Interviewer: The target is dihydrofolate reductase from Actinomycetes: MSDASAATAPAVRIGLVWAEAHGGVIGAGGGMPWHVPEDLAHFKAVTLGAPVVMGRKTWDSLPERFRPLPGRANVVVTRQGDWAADGAQRAGSLDEALALAVDGAEAPGDALRVWVIGGGELFQQALPRADRLEVTELDLDVAGDAFAPERGPEWRVAAVEPAASGNEPRWHTSRSGVRYRFLTLER

The starting minibinder is: MSVEEKIEKIEELLKDSGEYEEFEKFVEEKSKSGNPSDEELLELSFDFAYENDYFSYMKEFFD

Predicted complex (target, then binder):
């Protein structure tokens, strides 16, 4: 249990974080078709201080003034070999992105947490390698063109906020009137 | 929207979300003059949003 073990530890722990409306909708037209500021606060709480990995379209969806996400190493996955942006590291693949996130990290202890933050294609690539999902469920019907990955039965709900009342789910209500809840899933 | 209209709408959003007191503290700490112009106040609101990951929340205020 020495500090040297942390320096030689092989594991990176991969988490995925997203918000979804009914039908698994996570985006429309390069954005999120809802306003739930409480979910943005949750996103910050989950990811701050850890590297974040995203696809190029997700990077492009951030307004320029909001790039890079502060307090986190930003890694962008793209096959465009000449792509570059201030505040981001480019990776040609998910494997390279994870390696870059590990190299930039100063997280001692058991494992480094890395968060994949979108989009849908990258979530699908990352899901088989993840051990944790932070999912915001929105009680909302919207049309979209990007979708959450399907997860198998091995994913167990480890936490729900607000906690359920018996078998009845409970919801927060956003200032926008949208009902939502946070789920932590593990395998 | 005008600068004034943007400020009014942003302040309403911050009050409704429970963030207004934190924003006021942020403005007091960061303001150059202690009495910011509307343009300075708007820019401070964007700085506050950046620090708090409110990117999609503020999206309508950017051209």
């Amino acid at each position: 249990m020495s500090d040297a073990s942390a320096a030689t530890a092989p594991a990176v722990r991969i988490g995925l974080v997203w918000a979804e409306a009914h039908g698994g909708v996570i985006g429309a037209g390069g954005g999120m078709p809802w306003h739930v500021p409480e979910d943005l606060a949750h996103f910050k709480a989950v990811t701050l201080g850890a590297p974040v990995v995203m696809g190029r379209k997700t990077w492009d969806s951030l307004p320029e003034r909001f790039r890079p996400l502060p307090g986190r190493a930003n890694v962008v996955v793209t096959r465009q070999g000449d792509w570059a942006a201030d505040g981001a590291q480019r990776a040609g693949s998910l494997d390279e992105a994870l390696a870059l996130a590990v190299d930039g990290a100063e997280a001692p202890g058991d494992a480094l947490r890395v968060w994949v933050i979108g989009g849908g294609e990258l979530f699908q690539q990352a899901l088989p390698r993840a051990d944790r999902l932070e999912v915001t469920e929105l009680d909302l019907d919207v049309a979209g063109d990007a979708f959450a990955p399907e997860r198998g039965p091995e994913w167990r709900v480890a936490a729900v906020e607000p906690a359920a009342s018996g078998n009845e789910p409970r919801w927060h209500t956003s200032r926008s009137g949208v009902r939502y809840r946070f789920l932590t899933l593990e395998r | 929207m005008s600068v004034e209209e943007k400020i009014e709408k942003i302040e309403e959003l911050l009050k409704d979300s429970g963030e207004y007191e934190e924003f006021e503290k942020f403005v007091e700490e960061k303001s150059k003059s202690g009495n910011p112009s509307d343009e300075e106040l708007l820019e401070l609101s964007f700085d506050f949003a950046y620090e708090n990951d409110y990117f999609s929340y503020m999206k309508e205020f950017f051209d």

Designer: Every structure and binding outcome here is a computed prediction, not a measurement.

Interviewer: The first step mutates the binder with N52D/S56N. Is it likely to gain or lose affinity?

Designer: It is predicted to lose affinity, so the starting design stays. Binder Asn52 hydrogen-bonds to target Lys44, while Ser56 grazes target Met32 and Leu40. Aspartate might seem a good partner for lysine, but the variant cannot be placed reliably, and the contacts don't explain the loss.

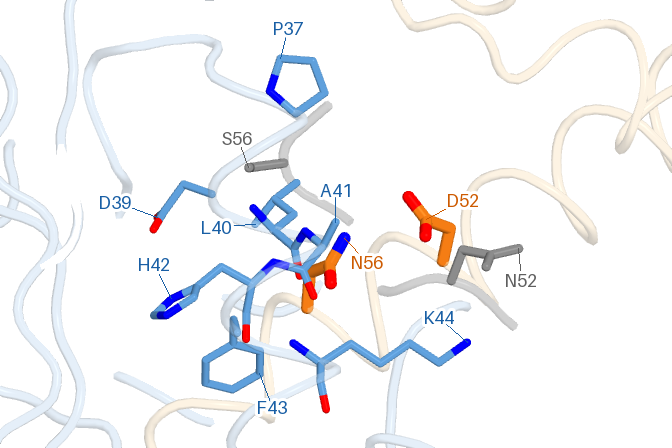
N52D/S56N overlaid on the earlier pose near target Leu40 and Lys44, with old side chains gray, new ones orange and target residues blue. Here and below, any dashes link polar atoms that lie close in one sampled model; the text goes by what most predictions agree on, which may be fewer bonds.

Interviewer: Is S17A/S45A predicted to be the better binder?

Designer: Yes, predicted better, and both mutations carry forward. Binder Ser17, in helix 1, only brushes target Arg175, whereas Ala17 rests against target Pro37. Binder Leu13 and Asp16 also gain contact with that proline, and Ser56 with target Leu40. Alanine plausibly suits both the helix and the nonpolar ring. Position 45 makes no lasting contact either way, but may still contribute.

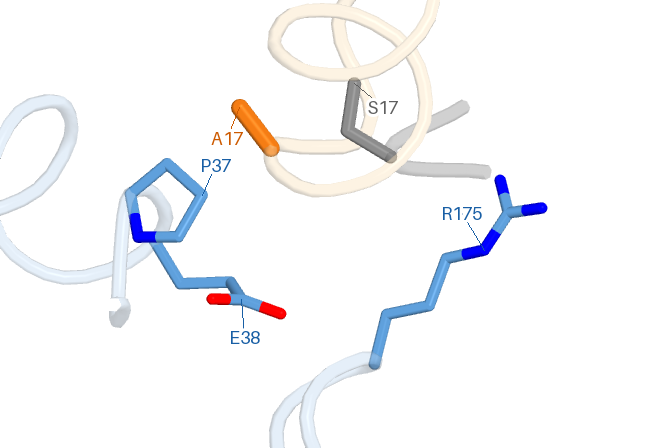
S17A beside target Pro37, Glu38 and Arg175.

Interviewer: Is adding Y50A/F62L predicted to strengthen binding?

Designer: No, modelled binding is far weaker. Binder Tyr50 lies against target Phe66 and Pro70 and hydrogen-bonds to the Pro68 backbone. Binder Phe62 meets target Arg65 and Phe66. The variant has no dependable pose, perhaps because both aromatic rings are gone.

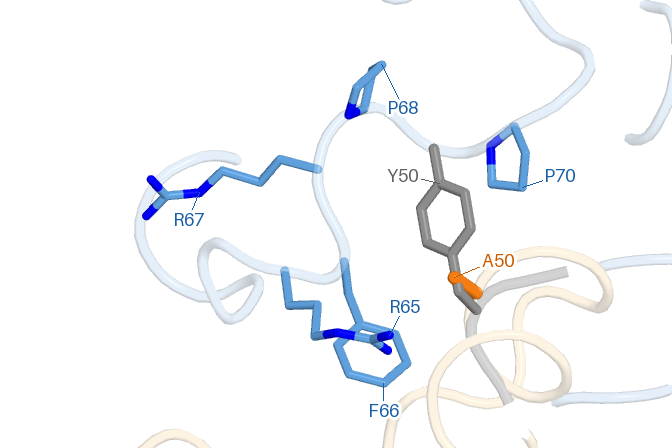
Y50A overlaid on the earlier pose near target Phe66, Pro68 and Pro70.

Interviewer: Imagine the best design so far with only K15G/M58F changed. How would its affinity compare?

Designer: Much lower, by prediction. Binder Lys15 skims target Arg175, and Met58 leans on target Phe66. Glycine may loosen helix 1, or a rigid ring may not fit where flexible methionine does. The new contacts are too uncertain to say.

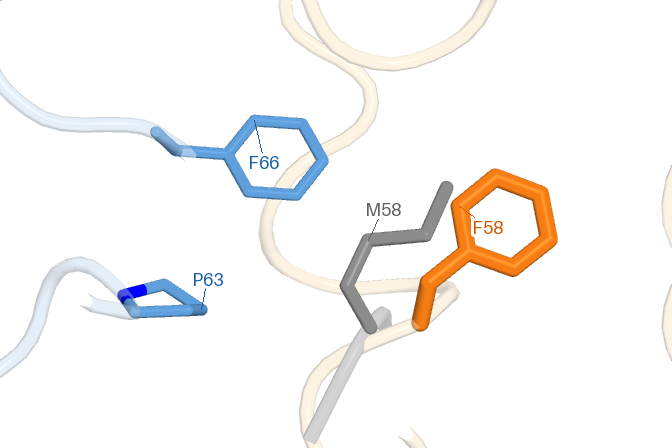
M58F beside target Pro63 and Phe66.

Interviewer: Would D16W/F62W gain or lose affinity?

Designer: It is predicted to lose a great deal. Binder Asp16 hydrogen-bonds to target His35, touches Pro37 and forms a salt bridge with Arg175. Tryptophan removes that charge, and at position 62 it may fit poorly against target Arg65 and Phe66. No convincing complex emerges.

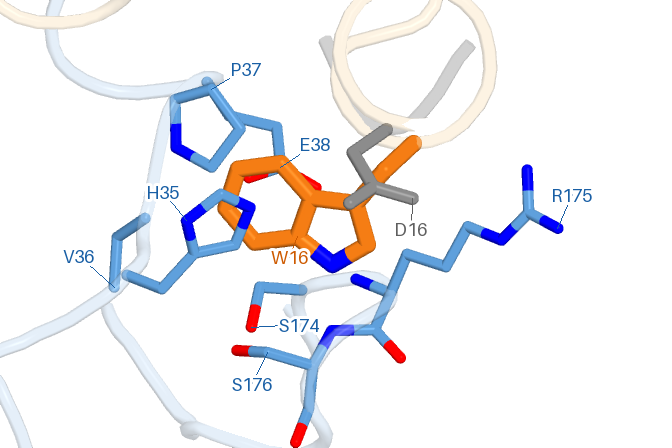
D16W overlaid on the earlier pose near target His35, Pro37 and Arg175.

Interviewer: Does D16I/Y50F make a better binder?

Designer: No, predicted far worse, with no settled placement. Isoleucine cannot reproduce the polar contacts of binder Asp16. Phenylalanine keeps the ring at position 50 but lacks the hydroxyl that presumably bonds to target Pro68. Either loss could matter.

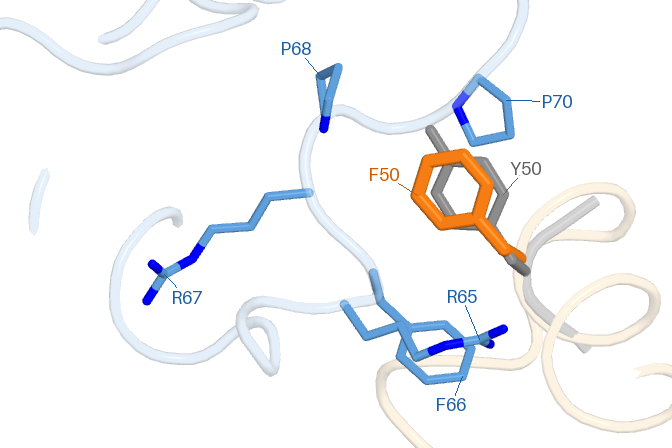
Y50F overlaid on the earlier pose near target Phe66, Pro68 and Pro70.

Interviewer: Is F46M/Y50A predicted to bind more strongly?

Designer: No, computed binding is much weaker. Binder Phe46, one turn from Tyr50 in helix 3, sits against target Arg65. The variant's position is unresolved, but removing both rings probably strips away much of the surface facing the target loop from Arg65 to Pro70.

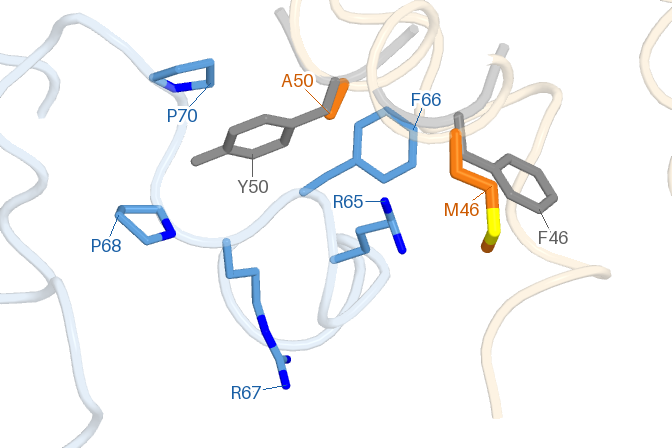
F46M/Y50A beside target Arg65, Phe66 and Pro70.

Interviewer: Suppose only D16N/Y57F changes. How would affinity compare?

Designer: It is expected to be far lower. Binder Tyr57, in the loop after helix 3, touches target Met32, His35, Val36, Pro37 and Leu40, and hydrogen-bonds to the Val36 backbone. Both mutations roughly preserve shape, which suggests that its hydroxyl or the charge of binder Asp16 matters. The new contacts remain uncertain.

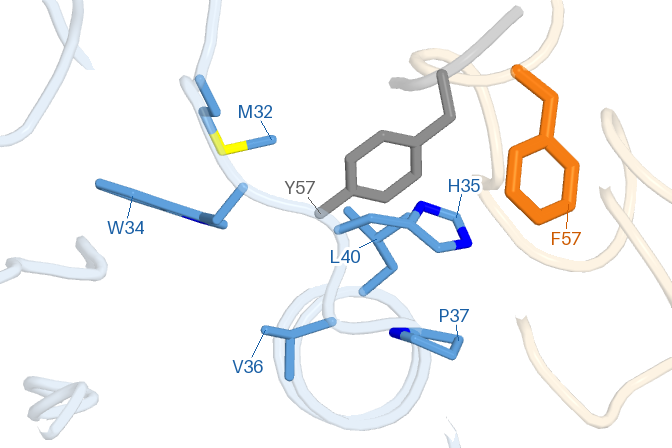
Y57F beside target Met32, Val36 and Pro37.

Interviewer: Is Y50V/E51L likely to gain or lose affinity?

Designer: The prediction is a large loss. Binder Glu51 makes a backbone hydrogen bond to target Lys44, which leucine might preserve. Valine has neither the ring nor the hydroxyl of binder Tyr50, so I suspect that position, though there is no reliable pose to check.

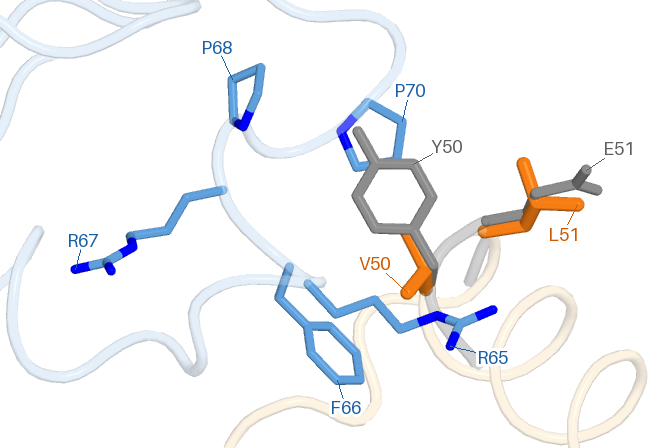
Y50V/E51L beside target Phe66, Pro68 and Pro70.

Interviewer: Is Y54I/F55M predicted to be the better binder?

Designer: No, predicted much worse. In the binder's loop, Tyr54 rests on target Leu40, while Phe55 nestles among target Leu40, Phe43, Leu62, Phe66 and Leu69. The replacements are hydrophobic but may cover this patch less well than flat rings do. The variant doesn't dock convincingly.

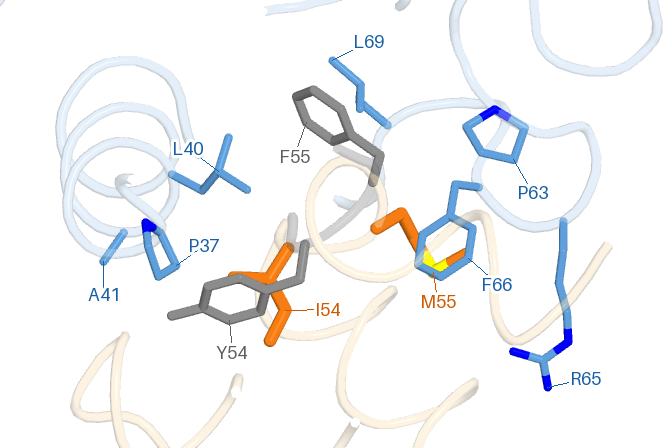
Y54I/F55M overlaid on the earlier pose near target Leu40, Phe66 and Leu69.

Interviewer: Is E43N/S56P predicted to bind more strongly?

Designer: Yes, modelled binding is far stronger, making this the best design so far. Binder Asn43 replaces the glutamate's salt bridge to target Arg65 with hydrogen bonds, one involving backbone. Binder Pro56 keeps serine's contact with target Leu40 and adds Met32. Elsewhere, binder Tyr50 gains packing against target Pro68, and binder Asp53 loses it against target Lys44. Proline may stiffen the loop while adding nonpolar surface, but either mutation could drive the gain.

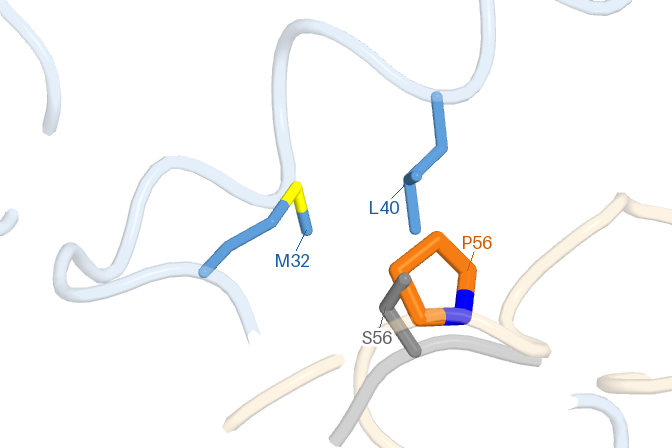
S56P beside target Met32 and Leu40.

Interviewer: Imagine adding only Y54M/F55L to that design. How would affinity compare?

Designer: Predicted far lower. Binder Tyr54 still meets target Leu40, and binder Phe55 meets target Phe43, Leu62, Phe66 and Leu69. With their rings replaced, the placement is again unreliable, suggesting that hydrophobicity alone is not enough for this pair.

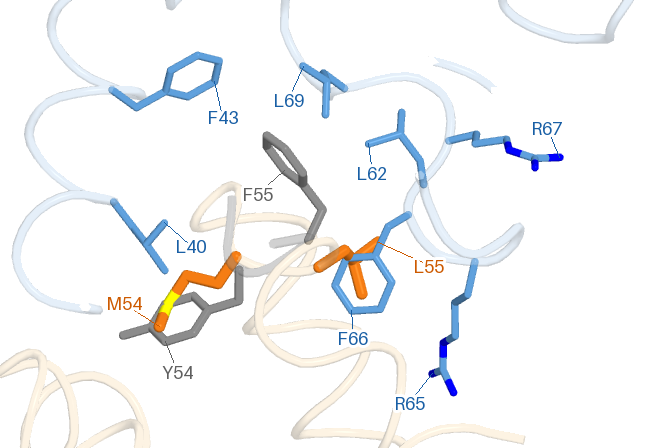
Y54M/F55L overlaid on the earlier pose near target Leu40, Phe43 and Phe66.

Interviewer: Would A49V/P56F gain or lose affinity?

Designer: It is expected to lose heavily. Binder Ala49 tucks against target Phe66, and Pro56 against target Met32 and Leu40. Larger side chains may crowd either spot, and the loop loses proline's constraint. No clear pose settles which matters.

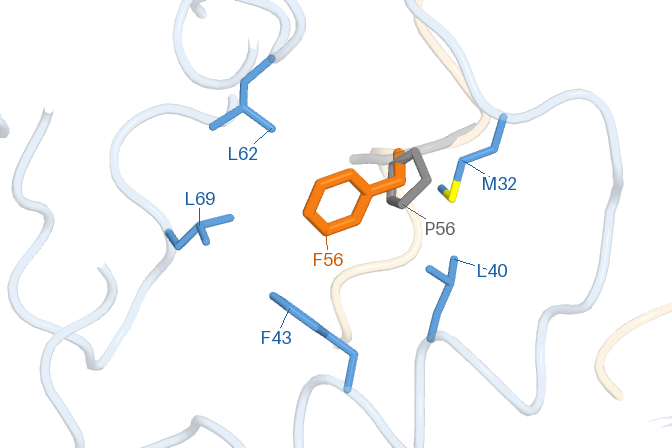
P56F beside target Met32, Leu40 and Phe43.

Interviewer: Does L13Q/Y57I make a better binder?

Designer: No, predicted far worse. Binder Leu13 and Tyr57 both touch target Pro37. Glutamine is more polar than leucine, and isoleucine lacks tyrosine's ring and hydroxyl. The new contacts are unresolved, but the grip around that proline probably suffers.

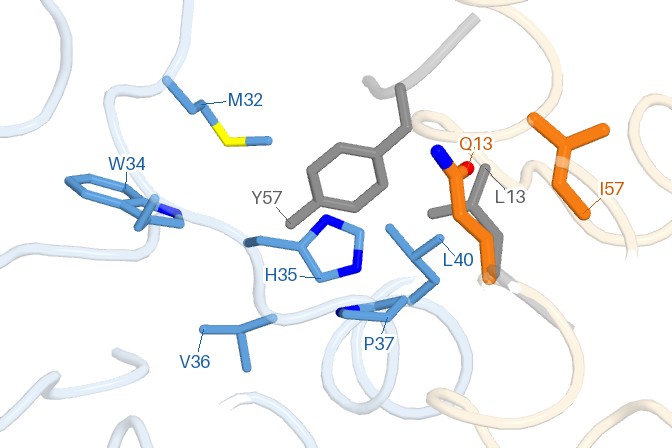
L13Q/Y57I beside target His35, Val36 and Pro37.

Interviewer: Is A17G/D53K predicted to bind more strongly?

Designer: No, computed binding is far weaker. Binder Asp53 touches target Phe43 and forms a salt bridge with Arg72, which lysine would likely repel. Glycine removes the binder Ala17 methyl beside target Pro37. Either could explain why no trustworthy pose remains.

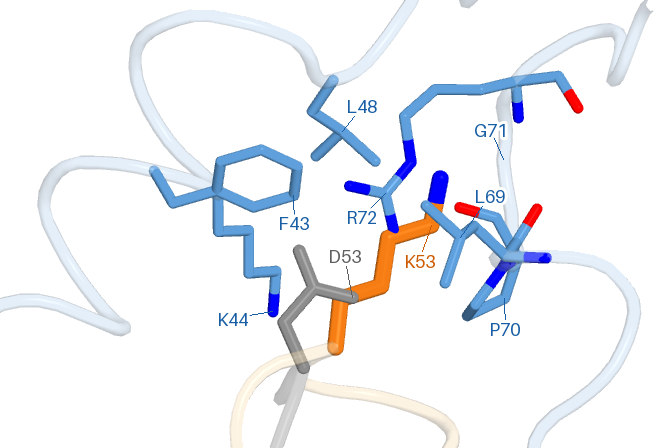
D53K beside target Phe43, Lys44 and Arg72.

Interviewer: Which design is best overall?

Designer: The one carrying S17A/E43N/S45A/S56P, predicted to bind far better than the start: MSVEEKIEKIEELLKDAGEYEEFEKFVEEKSKSGNPSDEELLNLAFDFAYENDYFPYMKEFFD

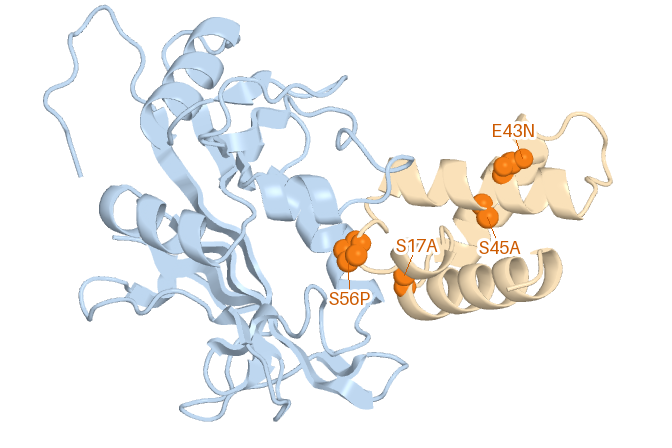
The final complex, with the target pale blue, the binder pale orange and side chains that differ from the start as orange spheres.

Interviewer: What does this target want from a binder?

Designer: The predictions favor aromatic cover for its nonpolar surface: binder Tyr50, Phe55 and Phe62 around target Phe66, and binder Tyr54 and Tyr57 on target Leu40. Tyrosines at binder positions 50 and 57 also hydrogen-bond to target backbone. Nonpolar side chains fill in, with binder Leu13 and Ala17 on target Pro37, binder Ala49 and Met58 on target Phe66, and binder Pro56 on target Met32 and Leu40.

Around these, the target's arginines favor acidic or polar partners: binder Asn43 and Asp47 for target Arg65, Asp53 for target Arg72, and Asp16 for target Arg175. The predictions argue against removing those rings or hydroxyls, losing the negative charge at binder positions 16 or 53, adding bulk at 49 or 56, or putting glycine in helix 1. Because the mutations all come in pairs, each single-position preference remains an inference.